A protein surface that mixes exposed hydrocarbon with polar and charged groups poses a double problem: a binder must cover the greasy parts while compensating any polar group it cuts off from water. The target here, an anti-sigma factor antagonist from Leptospira, offers such a surface, built mostly from helices. All structures and binding outcomes below are computed, and none comes from an experiment.

Target sequence: MSGKERVVISLNYEVLNGDHENLRAFLNSHLEGSPSLVVLDLQEVQVLTSIALGALVAFANRLRSQGTRLETVNVSPKLLEIIKIVSLDQTLGIR

Starting minibinder, 63 residues: MTAEEIKAEIHKIIQEMLAKGEGKKLLEIVENMLMENVDKVDDLEEAEEFVMAVLENVKERYN

Folding the sequences together gives this model.
């Protein structure tokens, strides 16, 4: 047993719009405990670049391949509209 | 795939959906976002994964 069932990853503009390799590393570092559920918290952001969104999708696909559940919470109405336009709401587990 | 091959696939699928009468404004937003990702991402395997996920989901949602 890894000791963590649920992990919350709080995202902000500094990590989302910074160095892409740093974003990938930041996301993946939260998987060391082999959680059963990962929660992405977008409370601090209103927009995502296509680059940041692609990294979140790659992360979501990695979690799916590992059997780890993903939820994304606190998504602003404006950002949710964009996510739905590009049809990634189910991929990102929007709650 | 190369960047040019990914872009060709984006264009092909978007044009097929436009030919079926799908919403032009929304599909332009999708196409532009995908092309931007291909142009800017440093890992073409990640770009291809992102592009195909979006295109597959858009096709399912609007058909």
């Amino acid at each position: 047993m890894s000791g963590k069932e649920r992990v919350v990853i709080s995202l902000n503009y500094e990590v989302l719009n910074g160095d892409h390799e740093n974003l990938r590393a930041f996301l993946n570092s939260h998987l060391e405990g082999s959680p059963s559920l990962v929660v992405l918290d977008l409370q601090e952001v209103q927009v995502l670049t296509s680059i940041a969104l692609g990294a979140l999708v790659a992360f979501a696909n990695r979690l799916r391949s590992q059997g780890t559940r993903l939820e994304t919470v606190n998504v602003s109405p404006k950002l949710l509209e964009i996510i739905k336009i590009v049809s990634l709401d189910q991929t990102l587990g929007i709650r | 795939m190369t960047a040019e091959e990914i872009k060709a696939e984006i264009h092909k699928i978007i044009q097929e959906m436009l030919a079926k009468g799908e919403g032009k404004k929304l599909l332009e937003i999708v196409e532009n976002m995908l092309m931007e990702n291909v142009d800017k991402v440093d890992d073409l395997e990640e770009a291809e994964e992102f592009v195909m996920a979006v295109l597959e989901n858009v096709k399912e949602r609007y058909n």

The binder meets the target with helix 2, helix 3 and the loop between them. Each candidate is made from, and compared with, the working design, meaning the best so far and initially the starting sequence.

## Candidate 1

Changing Leu44 to Pro is predicted to make the design bind more weakly. Leu44, on helix 3, has no steady target contact, and the variant cannot be placed reliably on the target. Proline lacks a backbone NH and restricts the chain, so it may disturb the binder's own shape.

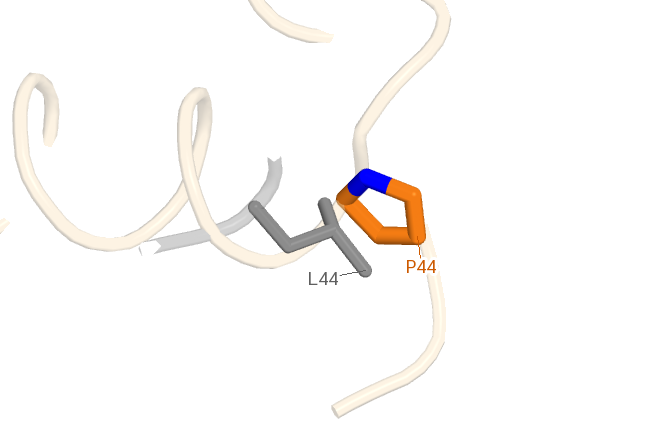
Leu44 to Pro, with no target residue near enough to draw; close-ups show the old side chain in gray, the new in orange and target residues in blue. The close-ups each come from a single predicted structure, whose polar contacts are dashed; the text goes by what most predictions agree on, which may be fewer bonds.

## Candidate 2

With Glu49 to Ser, predicted binding is weaker. The helix 3 glutamate lies against target Ala58 and hydrogen bonds to target Asn61. Serine is probably too short to do the same, though the variant's binding geometry is uncertain.

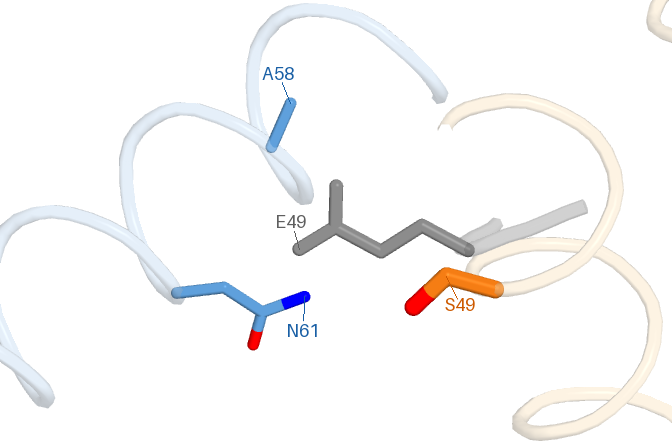
Glu49 to Ser beside target Ala58 and Asn61.

## Candidate 3

Leu26 to Ala and Asp42 to Leu together give a design expected to bind more weakly. Leu26 on helix 2 touches target Ile85, and Asp42 in the loop forms a salt bridge with target Arg24 that leucine cannot make. No dependable complex emerges, and neither change can be blamed alone.

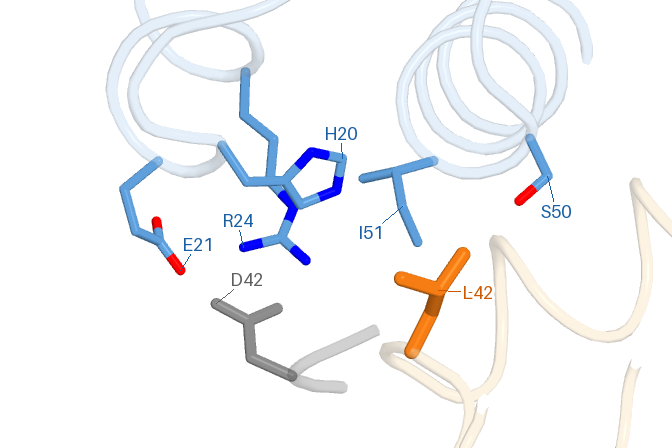
Asp42 to Leu, overlaid on the earlier pose, near target His20, Glu21 and Arg24.

## Candidate 4

Combining Asp42 to Glu with Glu46 to Arg weakens predicted binding. Both original acids pair with target Arg24, and Glu46 on helix 3 also hydrogen bonds to target His20. An arginine here could repel Arg24, but the new contacts are unresolved and the changes are not tested separately.

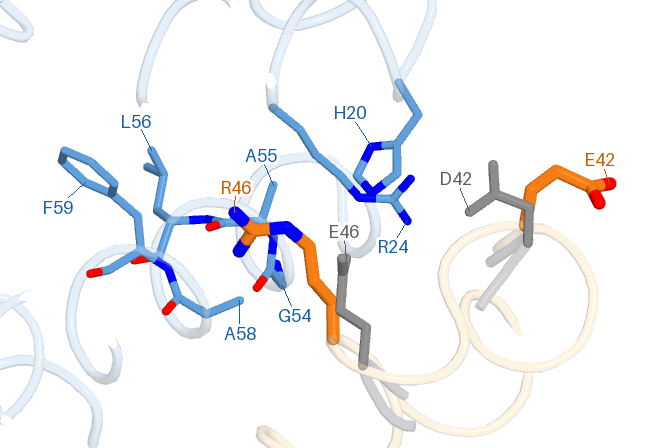
Glu46 to Arg and Asp42 to Glu, overlaid on the earlier pose, near target His20, Arg24 and Ala58.

## Candidate 5

The Asn57 to His variant is predicted to bind more weakly. From helix 3, Asn57 hydrogen bonds to the target's Ser87 backbone and to its Thr91. A ring may not reproduce the small amide's bonding geometry, although there is no trustworthy pose to check.

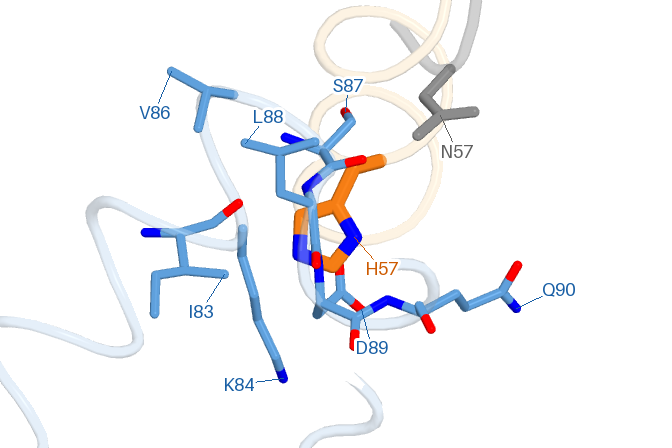
Asn57 to His, overlaid on the earlier pose, near target Val86, Ser87 and Leu88.

## Candidate 6

Phe50 to Ala comes with Asn57 to Arg, and computed binding is weaker. Phe50 on helix 3 covers target Leu53, Gly54, Val57 and Leu88. Removing its ring or replacing the compact amide at 57 could each be costly, and the variant has no settled placement to help decide.

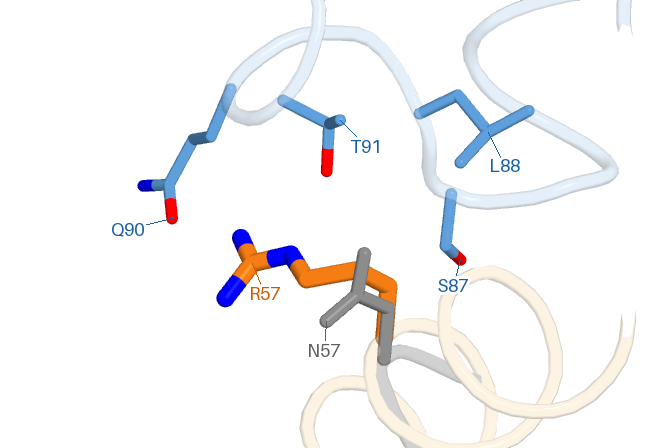
Asn57 to Arg, overlaid on the earlier pose, near target Ser87, Leu88 and Thr91.

## Candidate 7

After Asn37 to Leu, the design is expected to bind more weakly. Asn37 on helix 2 hydrogen bonds to the backbone of target Ser50. The new arrangement is uncertain, but leucine's side chain cannot form that bond, which may account for the loss.

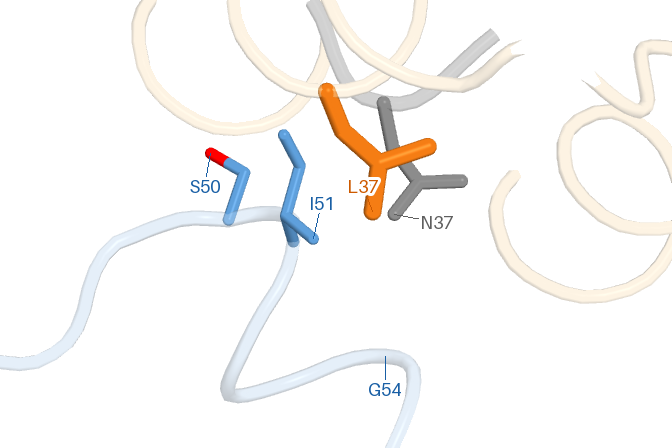
Asn37 to Leu beside target Ser50, Ile51 and Gly54.

## Candidate 8

Phe50 to Trp yields weaker predicted binding. Phenylalanine fits the hydrophobic patch around target Gly54, whereas the tryptophan variant finds no convincing position. The larger ring system may not fit the space. The starting sequence remains the working design.

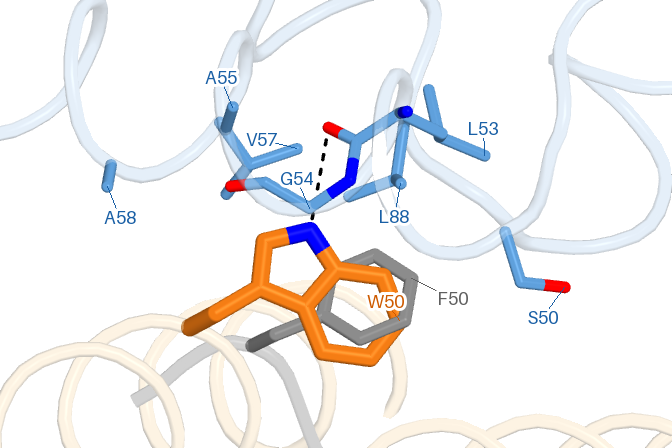
Phe50 to Trp among target Leu53, Gly54, Val57 and Leu88.

## Candidate 9

With Ala53 to Thr, the design is predicted to bind far more tightly. Alanine on helix 3 only grazes target Val57, while threonine rests against it and hydrogen bonds to target Asn61. A methyl and a hydroxyl seem to suit these unlike neighbours, even though binder Glu36 loses its hydrogen bond to target Ser50. This becomes the working design.

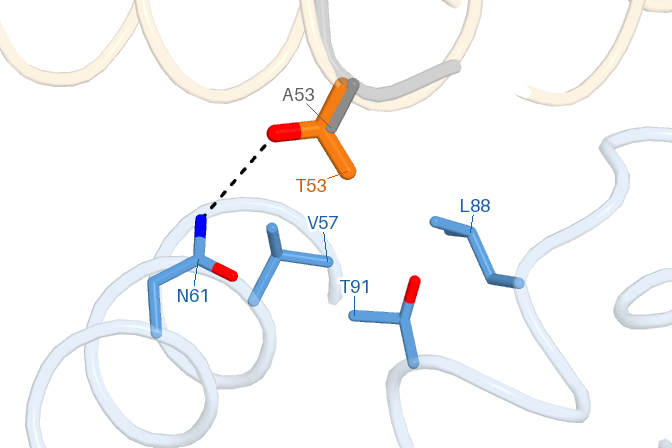
Ala53 to Thr beside target Val57 and Asn61.

## Candidate 10

Thr53 to Tyr makes modelled binding far weaker. Threonine engages target Val57 and Asn61, but no reliable complex is found with tyrosine. Its hydroxyl sits beyond a bulky ring, probably too far out for this close approach. Thr53 stays.

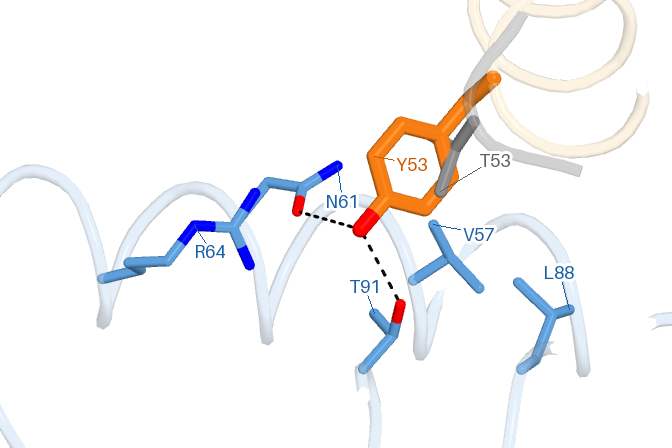
Thr53 to Tyr near target Val57, Asn61 and Arg64.

## Candidate 11

A design carrying Asp42 to Leu and Asn57 to Ile is predicted to bind far more weakly. Hydrocarbon replaces both the charge that pairs with target Arg24 and the amide that bonds to target Ser87 and Thr91. Either loss could matter, and how the variant sits is unclear. Neither change is kept.

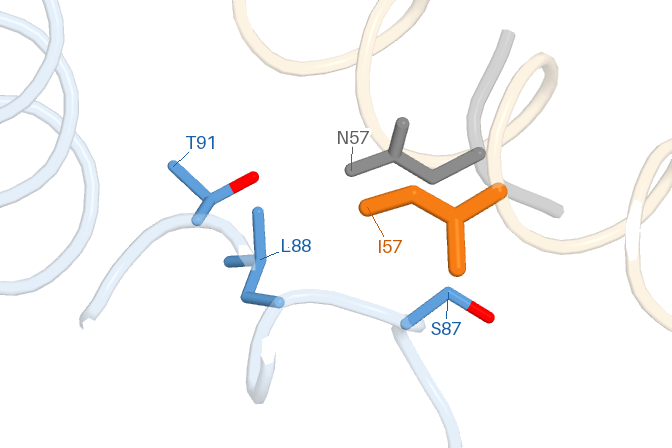
Asn57 to Ile, overlaid on the earlier pose, near target Ser87, Leu88 and Thr91.

## Candidate 12

Leu26 to Glu gives a design predicted to bind far more tightly. Both side chains lie against target Ile85, and binder Val54 loses its contact with target Val86, so the contacts do not explain the gain. A polar tip may be better suited to a partly exposed position. Glu26 joins Thr53 in the working design.

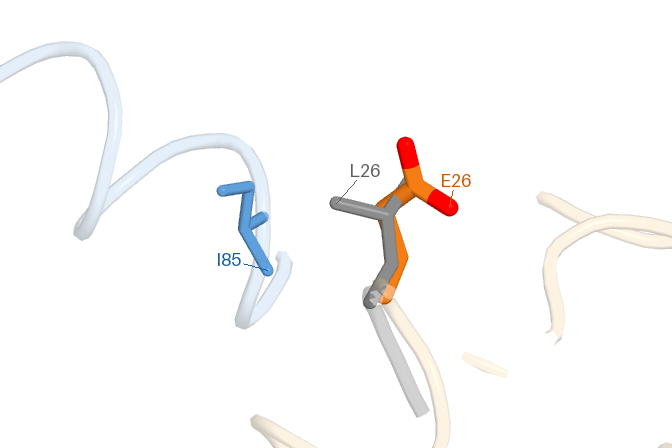
Leu26 to Glu beside target Ile85.

## Candidate 13

On its own, Asn57 to Ile leaves predicted binding far weaker. Isoleucine still touches target Ser87 but loses the hydrogen bonds to that residue's backbone and to target Thr91. Elsewhere, binder Glu46 gains contact with target Ala58, and binder Val30 leaves target Ile85. Given the histidine result too, this site appears to need asparagine's particular bonding geometry, and Asn57 stays.

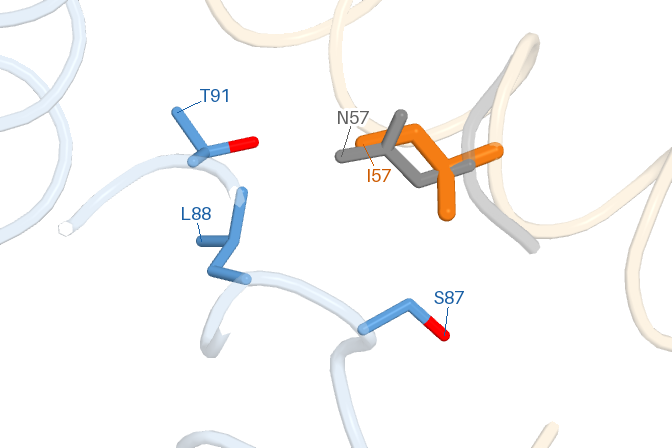
Asn57 to Ile beside target Ser87, Leu88 and Thr91.

## Candidate 14

With Val30 to Thr and Glu36 to Asp, both on helix 2, the design is expected to bind more tightly. Position 30 trades nonpolar contact with target Ile85 and Val86 for a hydrogen bond to the Ile85 backbone. Asp36 sits against target Ser50 and hydrogen bonds to it, where Glu36 only brushed it. Binder Phe50 also gains contact with target Leu88. Either new bond may contribute, and both changes are carried forward.

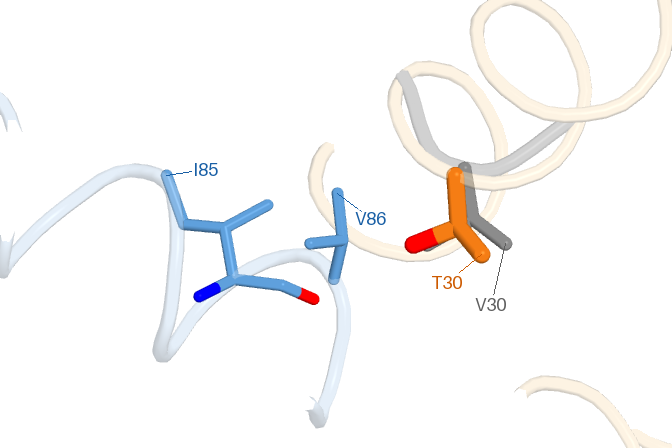
Val30 to Thr beside target Ile85 and Val86.

## Candidate 15

Glu26 to Gln leaves predicted binding about the same. Glutamine rests on target Ile85 as glutamate does, which suggests that polarity and shape matter more here than negative charge. The working design keeps Glu26.

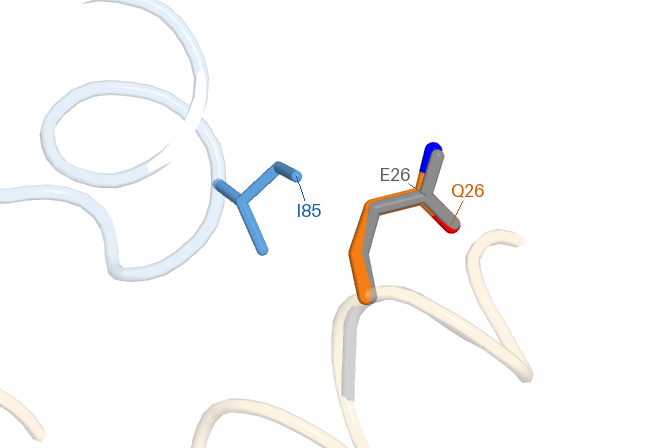
Glu26 to Gln beside target Ile85.

## Candidate 16

The Asp43 to Pro variant is predicted to bind more weakly. Either residue at this loop position hardly reaches target Arg24. However, binder Asp42 loses its salt bridge to Arg24, and target Ser50 loses its packing with binder Asp36 and its hydrogen bond to the backbone of binder Asn37. Proline may reshape the loop and displace its neighbours, and it is not kept.

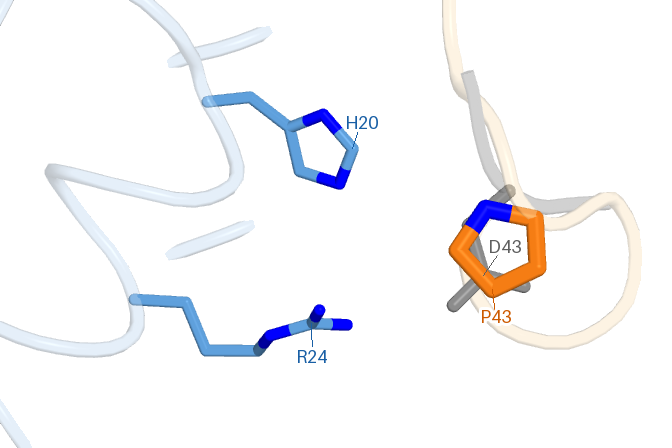
Asp43 to Pro near target His20 and Arg24.

## Candidate 17

Computed binding is essentially unchanged by Ile29 to Ala. The helix 2 isoleucine leans on target Ile85, which alanine scarcely reaches, so this contact seems to contribute little. Ile29 remains in the working design.

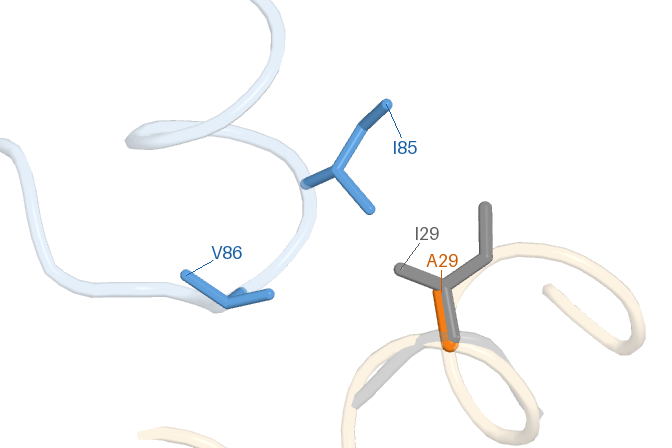
Ile29 to Ala near target Ile85 and Val86.

## Candidate 18

Asp43 to Trp is predicted to make the design bind more weakly. Aspartate only skims target Arg24, while tryptophan lies against target His20. Binder Leu44 gains contact with target His20 and Ile51, and binder Glu46 with target Ala58. Yet binder Met33 and Asp36 lose their contacts with target Ser50, including the Asp36 hydrogen bond. As with proline, disruption around Ser50 may be the cost. Asp43 stays.

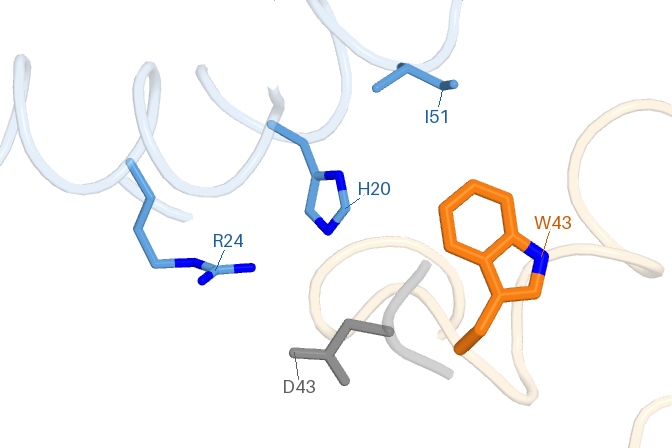
Asp43 to Trp near target His20, Arg24 and Ile51.

## Candidate 19

With Met33 to His, the design is expected to bind about as tightly as before. Methionine on helix 2 spans target Ser50 and Val86, whereas histidine keeps only Val86, and binder Phe50 loses contact with target Leu88. These losses appear tolerable, but the change is not adopted.

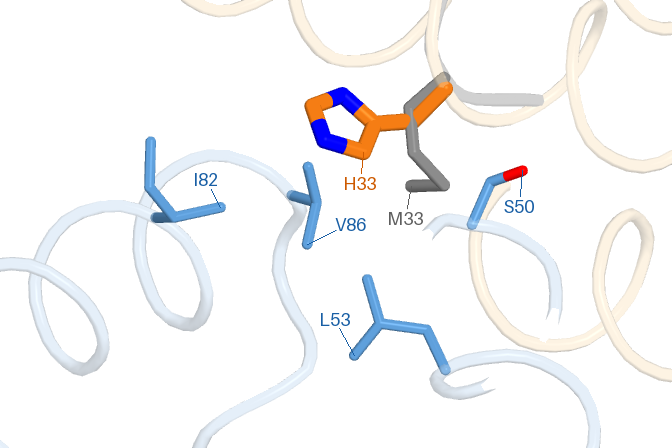
Met33 to His among target Ser50, Leu53, Ile82 and Val86.

## The final design

Candidate 14 is the best overall. It carries Leu26 to Glu, Val30 to Thr, Glu36 to Asp and Ala53 to Thr, has a confidently modelled interface, and is predicted to bind far more tightly than the start.

Final sequence: MTAEEIKAEIHKIIQEMLAKGEGKKELEITENMLMDNVDKVDDLEEAEEFVMTVLENVKERYN

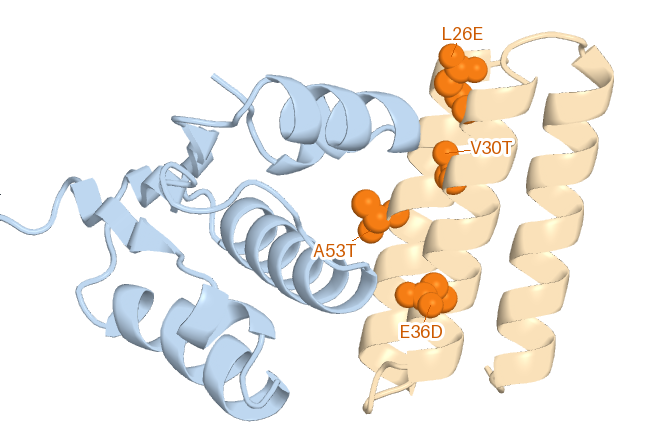
The final complex, with the target in pale blue, the binder in pale orange and side chains that differ from the start as orange spheres.

## What this target wants

The predictions favor a closely fitted hydrophobic centre surrounded by hydrogen bonds. On helix 3, that means phenylalanine at 50 over the patch around target Gly54, a compact threonine at 53 for target Val57 and Asn61, a long polar residue such as glutamate at 49, and asparagine at 57 for target Ser87 and Thr91. Acids at binder positions 42 and 46 complement target Arg24, although they are only varied in paired changes.

On helix 2, the predictions favor glutamate or glutamine at 26, asparagine at 37, and the combination of Thr30 and Asp36, which bond to the target's Ile85 backbone and Ser50 respectively. Binder positions 29 and 33 look more forgiving. The changes to avoid are oversized rings at 50 and 53, hydrocarbon in place of the amides at 37 and 57, proline at 43 or 44, and tryptophan at 43, whose added contacts come with losses around target Ser50.